Designing a minibinder for an archaeal PCNA domain

The target is the PCNA (proliferating cell nuclear antigen) N-terminal domain-containing protein of Caldiarchaeum subterraneum: MNGFEPVIADVRLSTETLLSTLRMFERDFDYVMFSFKDGVLSISSKLEYEEKSLERSLKVSGRGKVDKQYFGLHYLLKYLKSIDRMGIKGIRLLFSEGPQEFSKDPQKNSPRPIIIEGRIRDMEITLYQAPRIE

The starting design is a 68-residue minibinder: SLLARVIEKIDELIDGKVIIKVGANSIIVTVYVSKDPEKRKEVERLTYKLLYLIDEGDIPNVTIEFRS

This is the structural model for those sequences.
């Protein structure tokens, strides 16, 4: 991996499981928050204005921990749909904590992309999705 | 299928890695392939075709980079 974004969690799940779970958020939410601990990937969102929230927990294999990383839902869904169309049935989600110097706003923690890795035939595909900054 | 054939052709030409970085309205695709200009030209053509086949909407600004 490049030396700028150390991986803090490595989570494996099916493309279909992640895609179907994220589609549950699509109608009411424009972002999701990921957390991962002890083999459970938690996906949640909320709209305080309407007092709406949604949370789904997935038992997945993986390593490491993630606490509250936020991603825009539109592009995440778009790229997972593409991965699914390519026939990539299993994926790795790699969560990272980027160096502080990539954040130009001192109120932001750091740019923390999500990386989606998959394989089709002998080809390895890595998709790097920038996080949503609150 | 046409999509499966395109993926097969790309796989035959590259050295196993494709990195896709997504910005707000841009995509950068890095493809690991030999420095052969004809091979890189074909990989580029196939990569655009792949992107078109999997994204039926707007295709954002796409840059394809090669490494060896």

The site on the target has two parts: a helical face bearing Lys78, Tyr79, Ser82, Arg85 and Met86, and a stretch of strand and loop from Ile120 to Tyr128. The binder's first strand pairs with that stretch through backbone hydrogen bonds, while its helices rest against the side chains nearby.

All structures and outcomes here are computed predictions, not experimental measurements. Each variant is made from the best design so far, called the parent. Any residue numbered above 68 belongs to the target, and the others named here belong to the binder.

1. Is the Asp11Gln variant predicted to bind the target worse? Yes, far worse. In the parent, Asp11 on the first helix lies against the target's Arg121 and Asp122 and hydrogen-bonds to the backbone of Met123. Glutamine removes a negative charge close to Asp122, which looks helpful, yet the variant has no reliable placement on the target. This pose may depend on aspartate's short hydrogen-bonding reach. Asp11 stays.

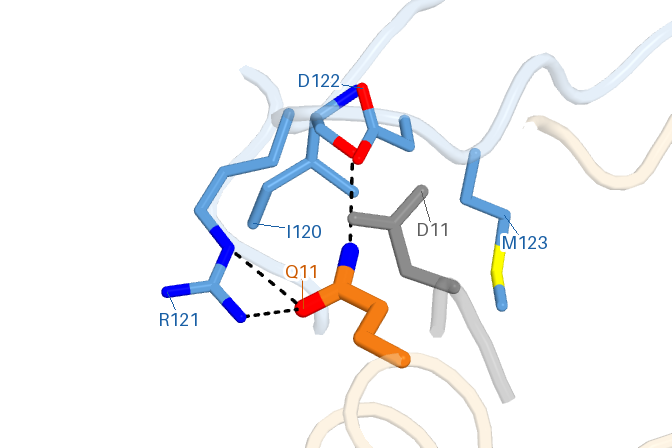
Asp11Gln, with the old side chain in gray, the new one in orange, and target residues Ile120, Arg121, Asp122 and Met123 in blue. Only one of the repeated predictions is pictured each time, with dashes for its possible hydrogen bonds; a bond that most other predictions lack is treated as absent in the text.

2. What does Asn25Asp do to predicted affinity? It leaves it about the same. This binder loop position makes no lasting contact as either residue, so the added charge seems to have no partner. Elsewhere, the binder's Glu56 gains a salt bridge to Arg85 without evident benefit. The parent is kept.

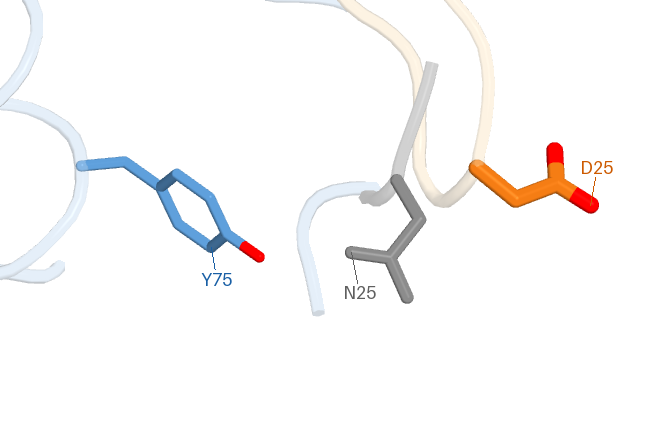
Asn25Asp, shown with the target's Tyr75.

3. Is the Ile54Tyr variant expected to bind more tightly than the parent? No; predicted binding is far weaker. Ile54, on the binder's second helix, nestles against the target's Ser82 and Met86, and its backbone hydrogen-bonds to Arg85. With tyrosine, no dependable pose emerges. A large ring with a polar tip probably does not fit that space, and the edit is dropped.

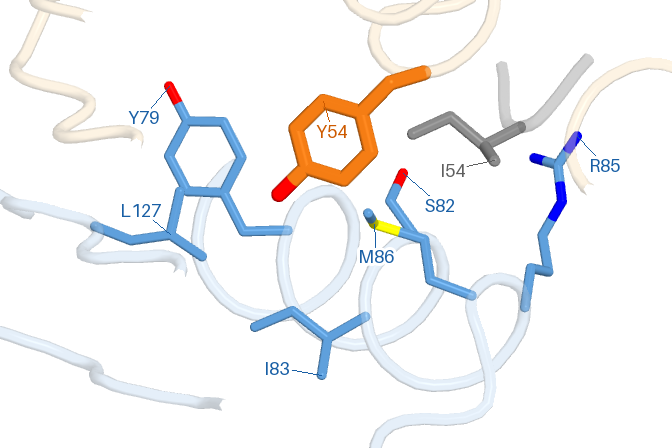
Ile54Tyr among target residues Tyr79, Ser82, Ile83, Arg85, Met86 and Leu127.

4. Does Ile7Val + Ile20Leu make modelled binding worse? Yes, much worse. Ile7 on the first helix covers the target's Met86 and Ile120, while Ile20 on the first strand pairs with Thr126 and Tyr128. The variant cannot be placed with confidence. Valine may leave a hydrophobic gap, and leucine favors strands less than isoleucine does, but the two effects cannot be separated. Neither edit is kept.

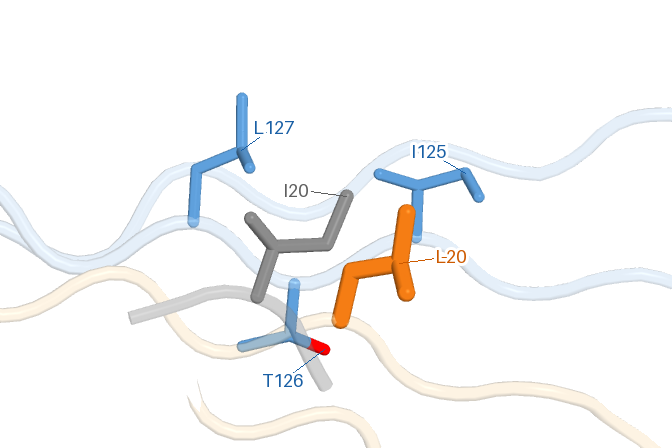
Ile20Leu beside the target's Ile125, Thr126 and Leu127.

5. How does Asp55Ala affect computed affinity? Hardly at all. The binder's loop residue Asp55 forms a salt bridge with Lys78, whereas alanine holds no regular contact. Meanwhile the target's Arg85 gains a salt bridge from Glu56 and a hydrogen bond from the backbone of Leu53, which may offset the loss. The parent keeps Asp55.

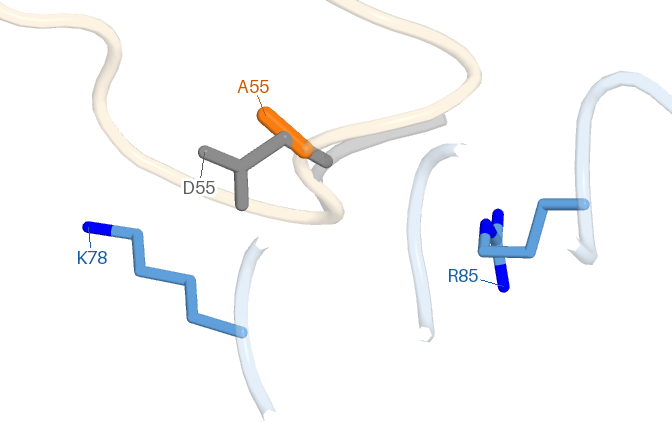
Asp55Ala with target residues Lys78 and Arg85.

6. Is Ile7Glu + Lys21Ala predicted to tighten binding? No; it weakens it greatly. In the parent, Ile7 meets the target's Met86 and Ile120, and Lys21 on the strand lies along Tyr128. The variant yields no trustworthy pose. Putting a charge into a hydrophobic patch is a plausible cause, but so is stripping away the side chain that covers the tyrosine. Both edits are discarded.

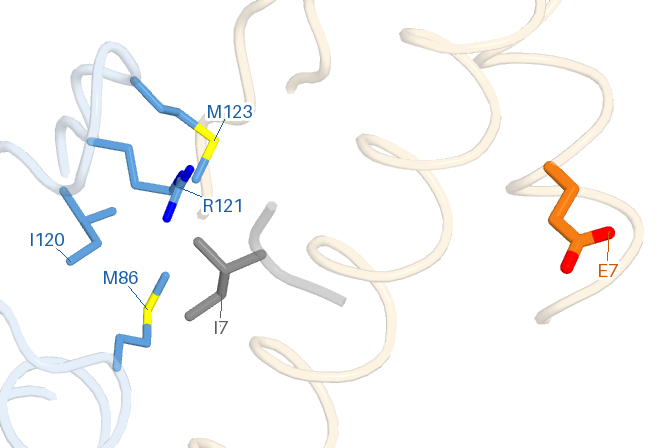
Ile7Glu, overlaid on the parent's pose, with the target's Met86, Ile120, Arg121 and Met123.

7. Is the Asp11Glu + Ile54Leu variant expected to bind worse? Yes, far worse. Both edits look conservative: one lengthens the acid that reaches the backbone of the target's Met123, and the other moves the branch point of the side chain facing Ser82 and Met86. Even so, the binder's placement becomes uncertain. Exact shape seems to matter at one or both positions, and the parent stands.

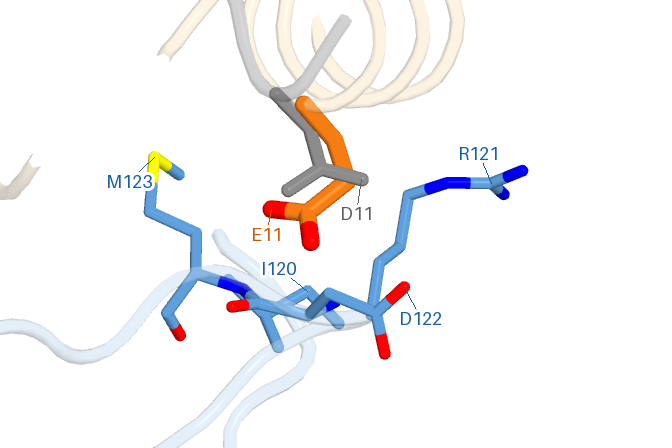
Asp11Glu, overlaid on the parent's pose, near target residues Ile120 through Met123.

8. What does Glu38Lys do to predicted affinity? It leaves it essentially alone. Position 38, on the binder's second helix, has no persistent contact with the target before or after, which probably explains why even a charge reversal is tolerated. The edit is not carried forward.

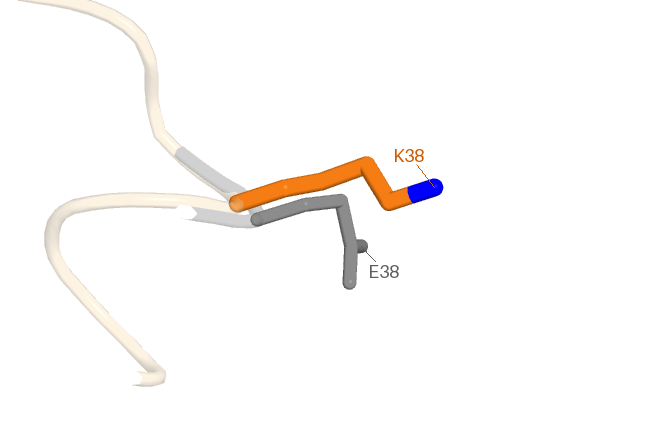
Glu38Lys, with no target residue near enough to draw.

9. Is the Leu3Val variant modelled as binding more tightly than the parent? Yes, far more tightly. Leu3 on the first helix leans on the target's Arg85, while the shorter valine only grazes Arg85 and Met86. The pose shifts, and the strand pairing slides along the target. The binder's Val18 trades its backbone bond with Thr126 for one with Asp122, Ile20 gains a backbone bond with Glu124, and Lys17 forms a salt bridge with that same glutamate. Gly16 lets go of Glu124, and Ile14 leaves Met123. Since valine itself touches so little, the likely benefit is that less bulk lets the whole binder settle differently. This variant becomes the parent.

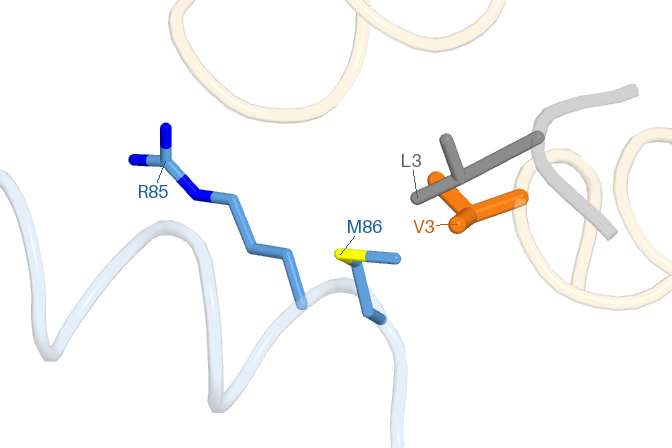
Leu3Val next to the target's Arg85 and Met86.

10. Is Asp11Leu + Glu56Leu predicted to make binding worse? No, better. Leu11 still rests on the target's Arg121 and Asp122, without aspartate's like charge. In the binder's loop, Glu56 only brushes Arg85, whereas Leu56 settles against Tyr79 and Ser82, giving the aromatic ring a nonpolar neighbor. Ile20 also gains contact with Met123, and the target's Lys78 picks up a salt bridge from Asp58 and a backbone hydrogen bond from Asp55. Lys17 no longer lies against Glu124, and Ile54 loses its backbone bond to Arg85. This comparison alone cannot divide the credit, and both edits enter the new parent.

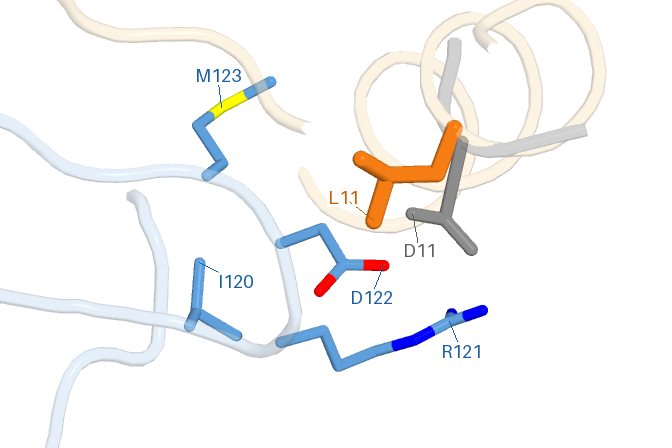
Asp11Leu with target residues Ile120, Arg121, Asp122 and Met123.

11. What happens to computed affinity with Asp58Glu? Very little. The longer acid in this binder loop loses the salt bridge to Lys78. The backbone of Asp55 switches from Lys78 to Ser82, and that of Ile54 regains Arg85, suggesting that these polar contacts can stand in for one another. The parent is unchanged.

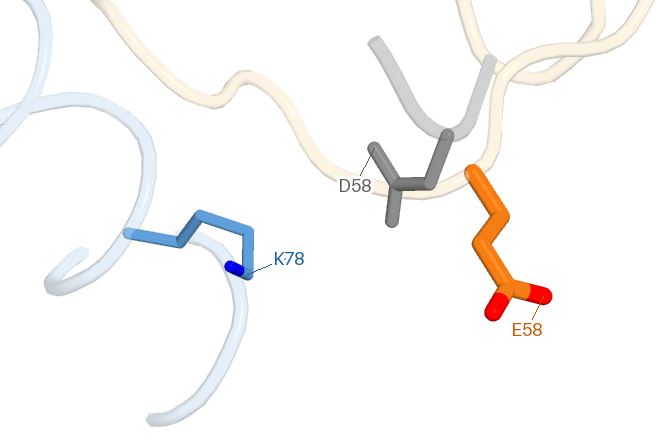
Asp58Glu and the target's Lys78.

12. Is the Ala24Leu variant expected to bind more tightly? No, predicted binding is essentially unchanged. Ala24, in a binder loop, just skims the target's Tyr79, and leucine finds no stable contact despite its size. Elsewhere, Lys78 loses its bonds to Asp58 and the Asp55 backbone, while Ser82 and Arg85 gain bonds to the binder's backbone. Ala24 stays.

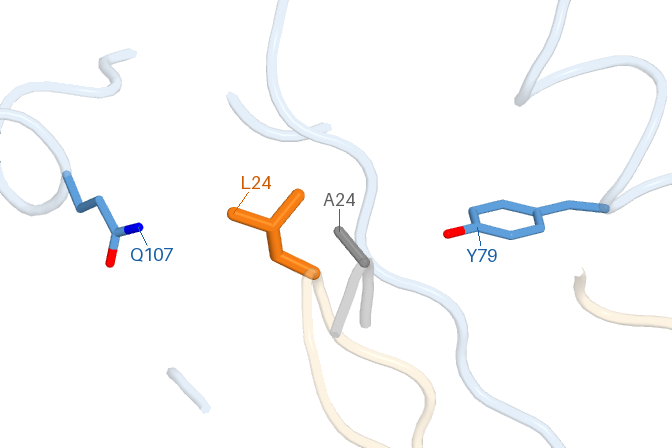
Ala24Leu with target residues Tyr79 and Gln107.

13. Does Val18Thr + Ile54Val worsen predicted binding? Yes, by a wide margin. Thr18 keeps the strand's backbone bonds to Asp122 and Glu124 and still touches Met123. Val54 keeps the contacts with Ser82 and Met86 and adds Arg85, so the contacts do not explain the drop. A hydroxyl beside methionine or a smaller side chain at 54 could each weaken hydrophobic packing. Neither edit is kept.

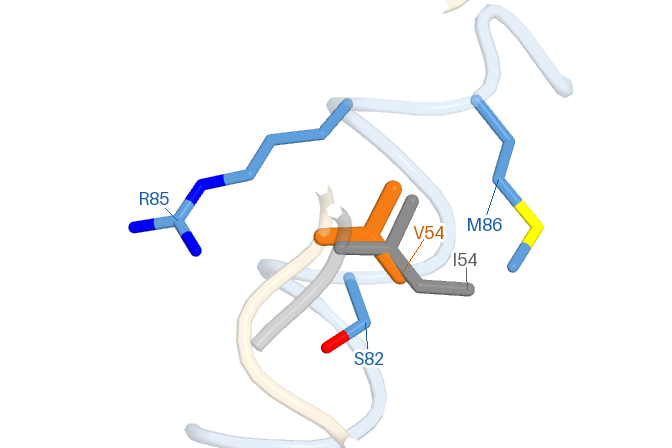
Ile54Val facing the target's Ser82, Arg85 and Met86.

14. What does Leu11Asp do to modelled affinity? It leaves it about level. The restored aspartate touches the target's Arg121 and again sits near the like charge of Asp122. The binder's Glu8 also reaches Arg121, and polar bonds move from Lys78 toward Ser82 and Arg85. Because this variant retains Leu56 and holds its ground, Glu56Leu probably supplies most of the gain in variant 10. The parent keeps Leu11.

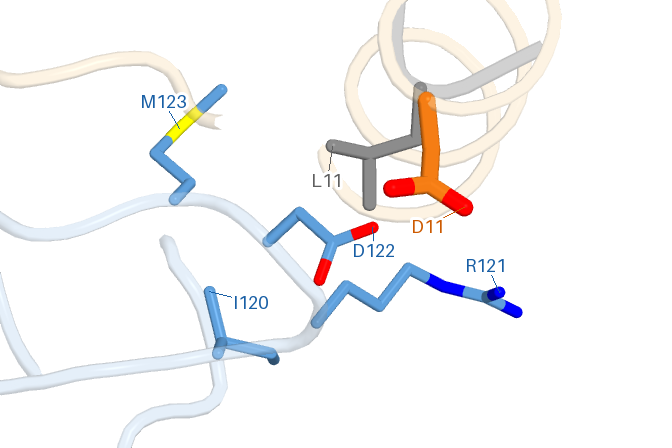
Leu11Asp near target residues Ile120 through Met123.

15. Is Lys17Arg predicted to give tighter binding than the parent? No, about the same. Lys17, in the loop before the binder's first strand, lies against Asp122, while arginine forms a salt bridge with Glu124 instead. Surface charge pairs compete with water, which may be why the exchange brings no clear gain. Lys17 remains.

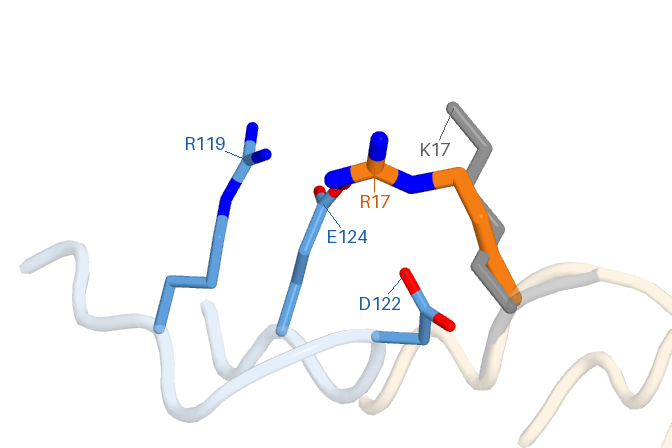
Lys17Arg with the target's Arg119, Asp122 and Glu124.

16. Is the Leu11Pro + Leu50Phe variant expected to bind worse? Yes, much worse. In the parent, Leu11 contacts the target's Arg121 and Asp122, and Leu50 on the second helix presses against Met123. The variant has no convincing pose. Proline may disrupt the first helix and phenylalanine may crowd the methionine, though neither is tested alone. The parent stands.

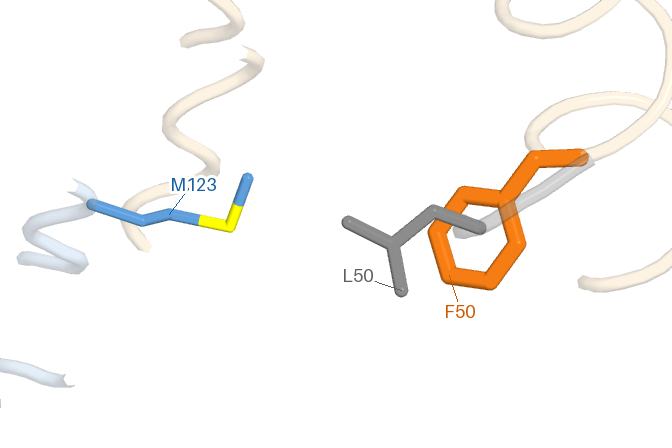
Leu50Phe, overlaid on the parent's pose, beside the target's Met123.

17. What does Ile20His do to predicted affinity? It reduces it sharply. Histidine preserves this strand position's contacts with the target's Met123 and Ile125 and its backbone bonds to Glu124 and Thr126, and even adds a hydrogen bond to the Glu124 backbone. The contacts alone therefore do not account for the loss. A polar ring is probably costly to bury where isoleucine matches its hydrophobic neighbors. Ile20 stays.

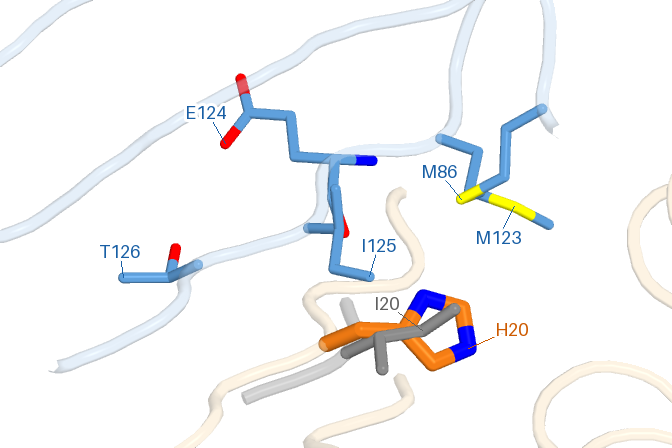
Ile20His among target residues Met86, Met123, Glu124, Ile125 and Thr126.

The best design overall is variant 10, which carries Leu3Val + Asp11Leu + Glu56Leu and is predicted to bind far better than the start: SLVARVIEKILELIDGKVIIKVGANSIIVTVYVSKDPEKRKEVERLTYKLLYLIDLGDIPNVTIEFRS

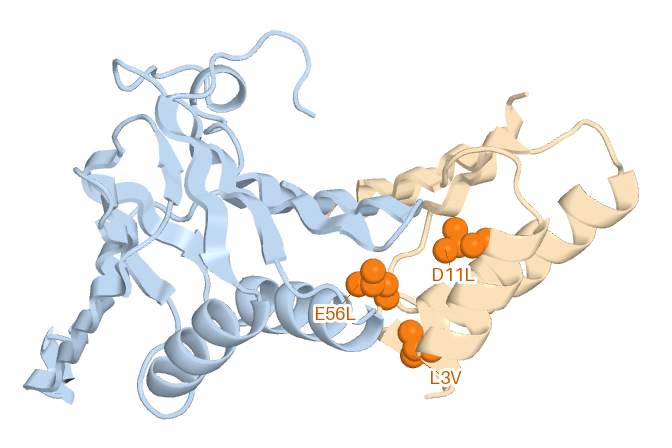
The whole final complex, with the target in pale blue, the binder in pale orange, and side chains that differ from the start as orange spheres.

What does this target want from a binder? The predictions favor a strand that pairs with the target's backbone from Asp122 to Tyr128, using the branched hydrophobic residues Val18, Ile20 and Val22. Aliphatic side chains on the binder's helices complete the interface: Ile7, Ile10 and Leu50 surround the target's Met123, and Ile7 and Ile54 cover Met86. Valine is strongly preferred to leucine at binder position 3, and leucine at 56 appears to suit Tyr79 and Ser82.

Individual charged contacts at binder positions 17, 55 and 58 seem to matter less. Position 11 accepts leucine or aspartate in the final pose, although glutamine fares badly in the starting one. The predictions also argue against tyrosine at 54 and histidine at 20. Less certainly, since the evidence comes from paired edits, they discourage polar residues at 7 and 18, proline in the first helix, and changes of size or branching among the hydrophobic residues around the target's Met86 and Met123.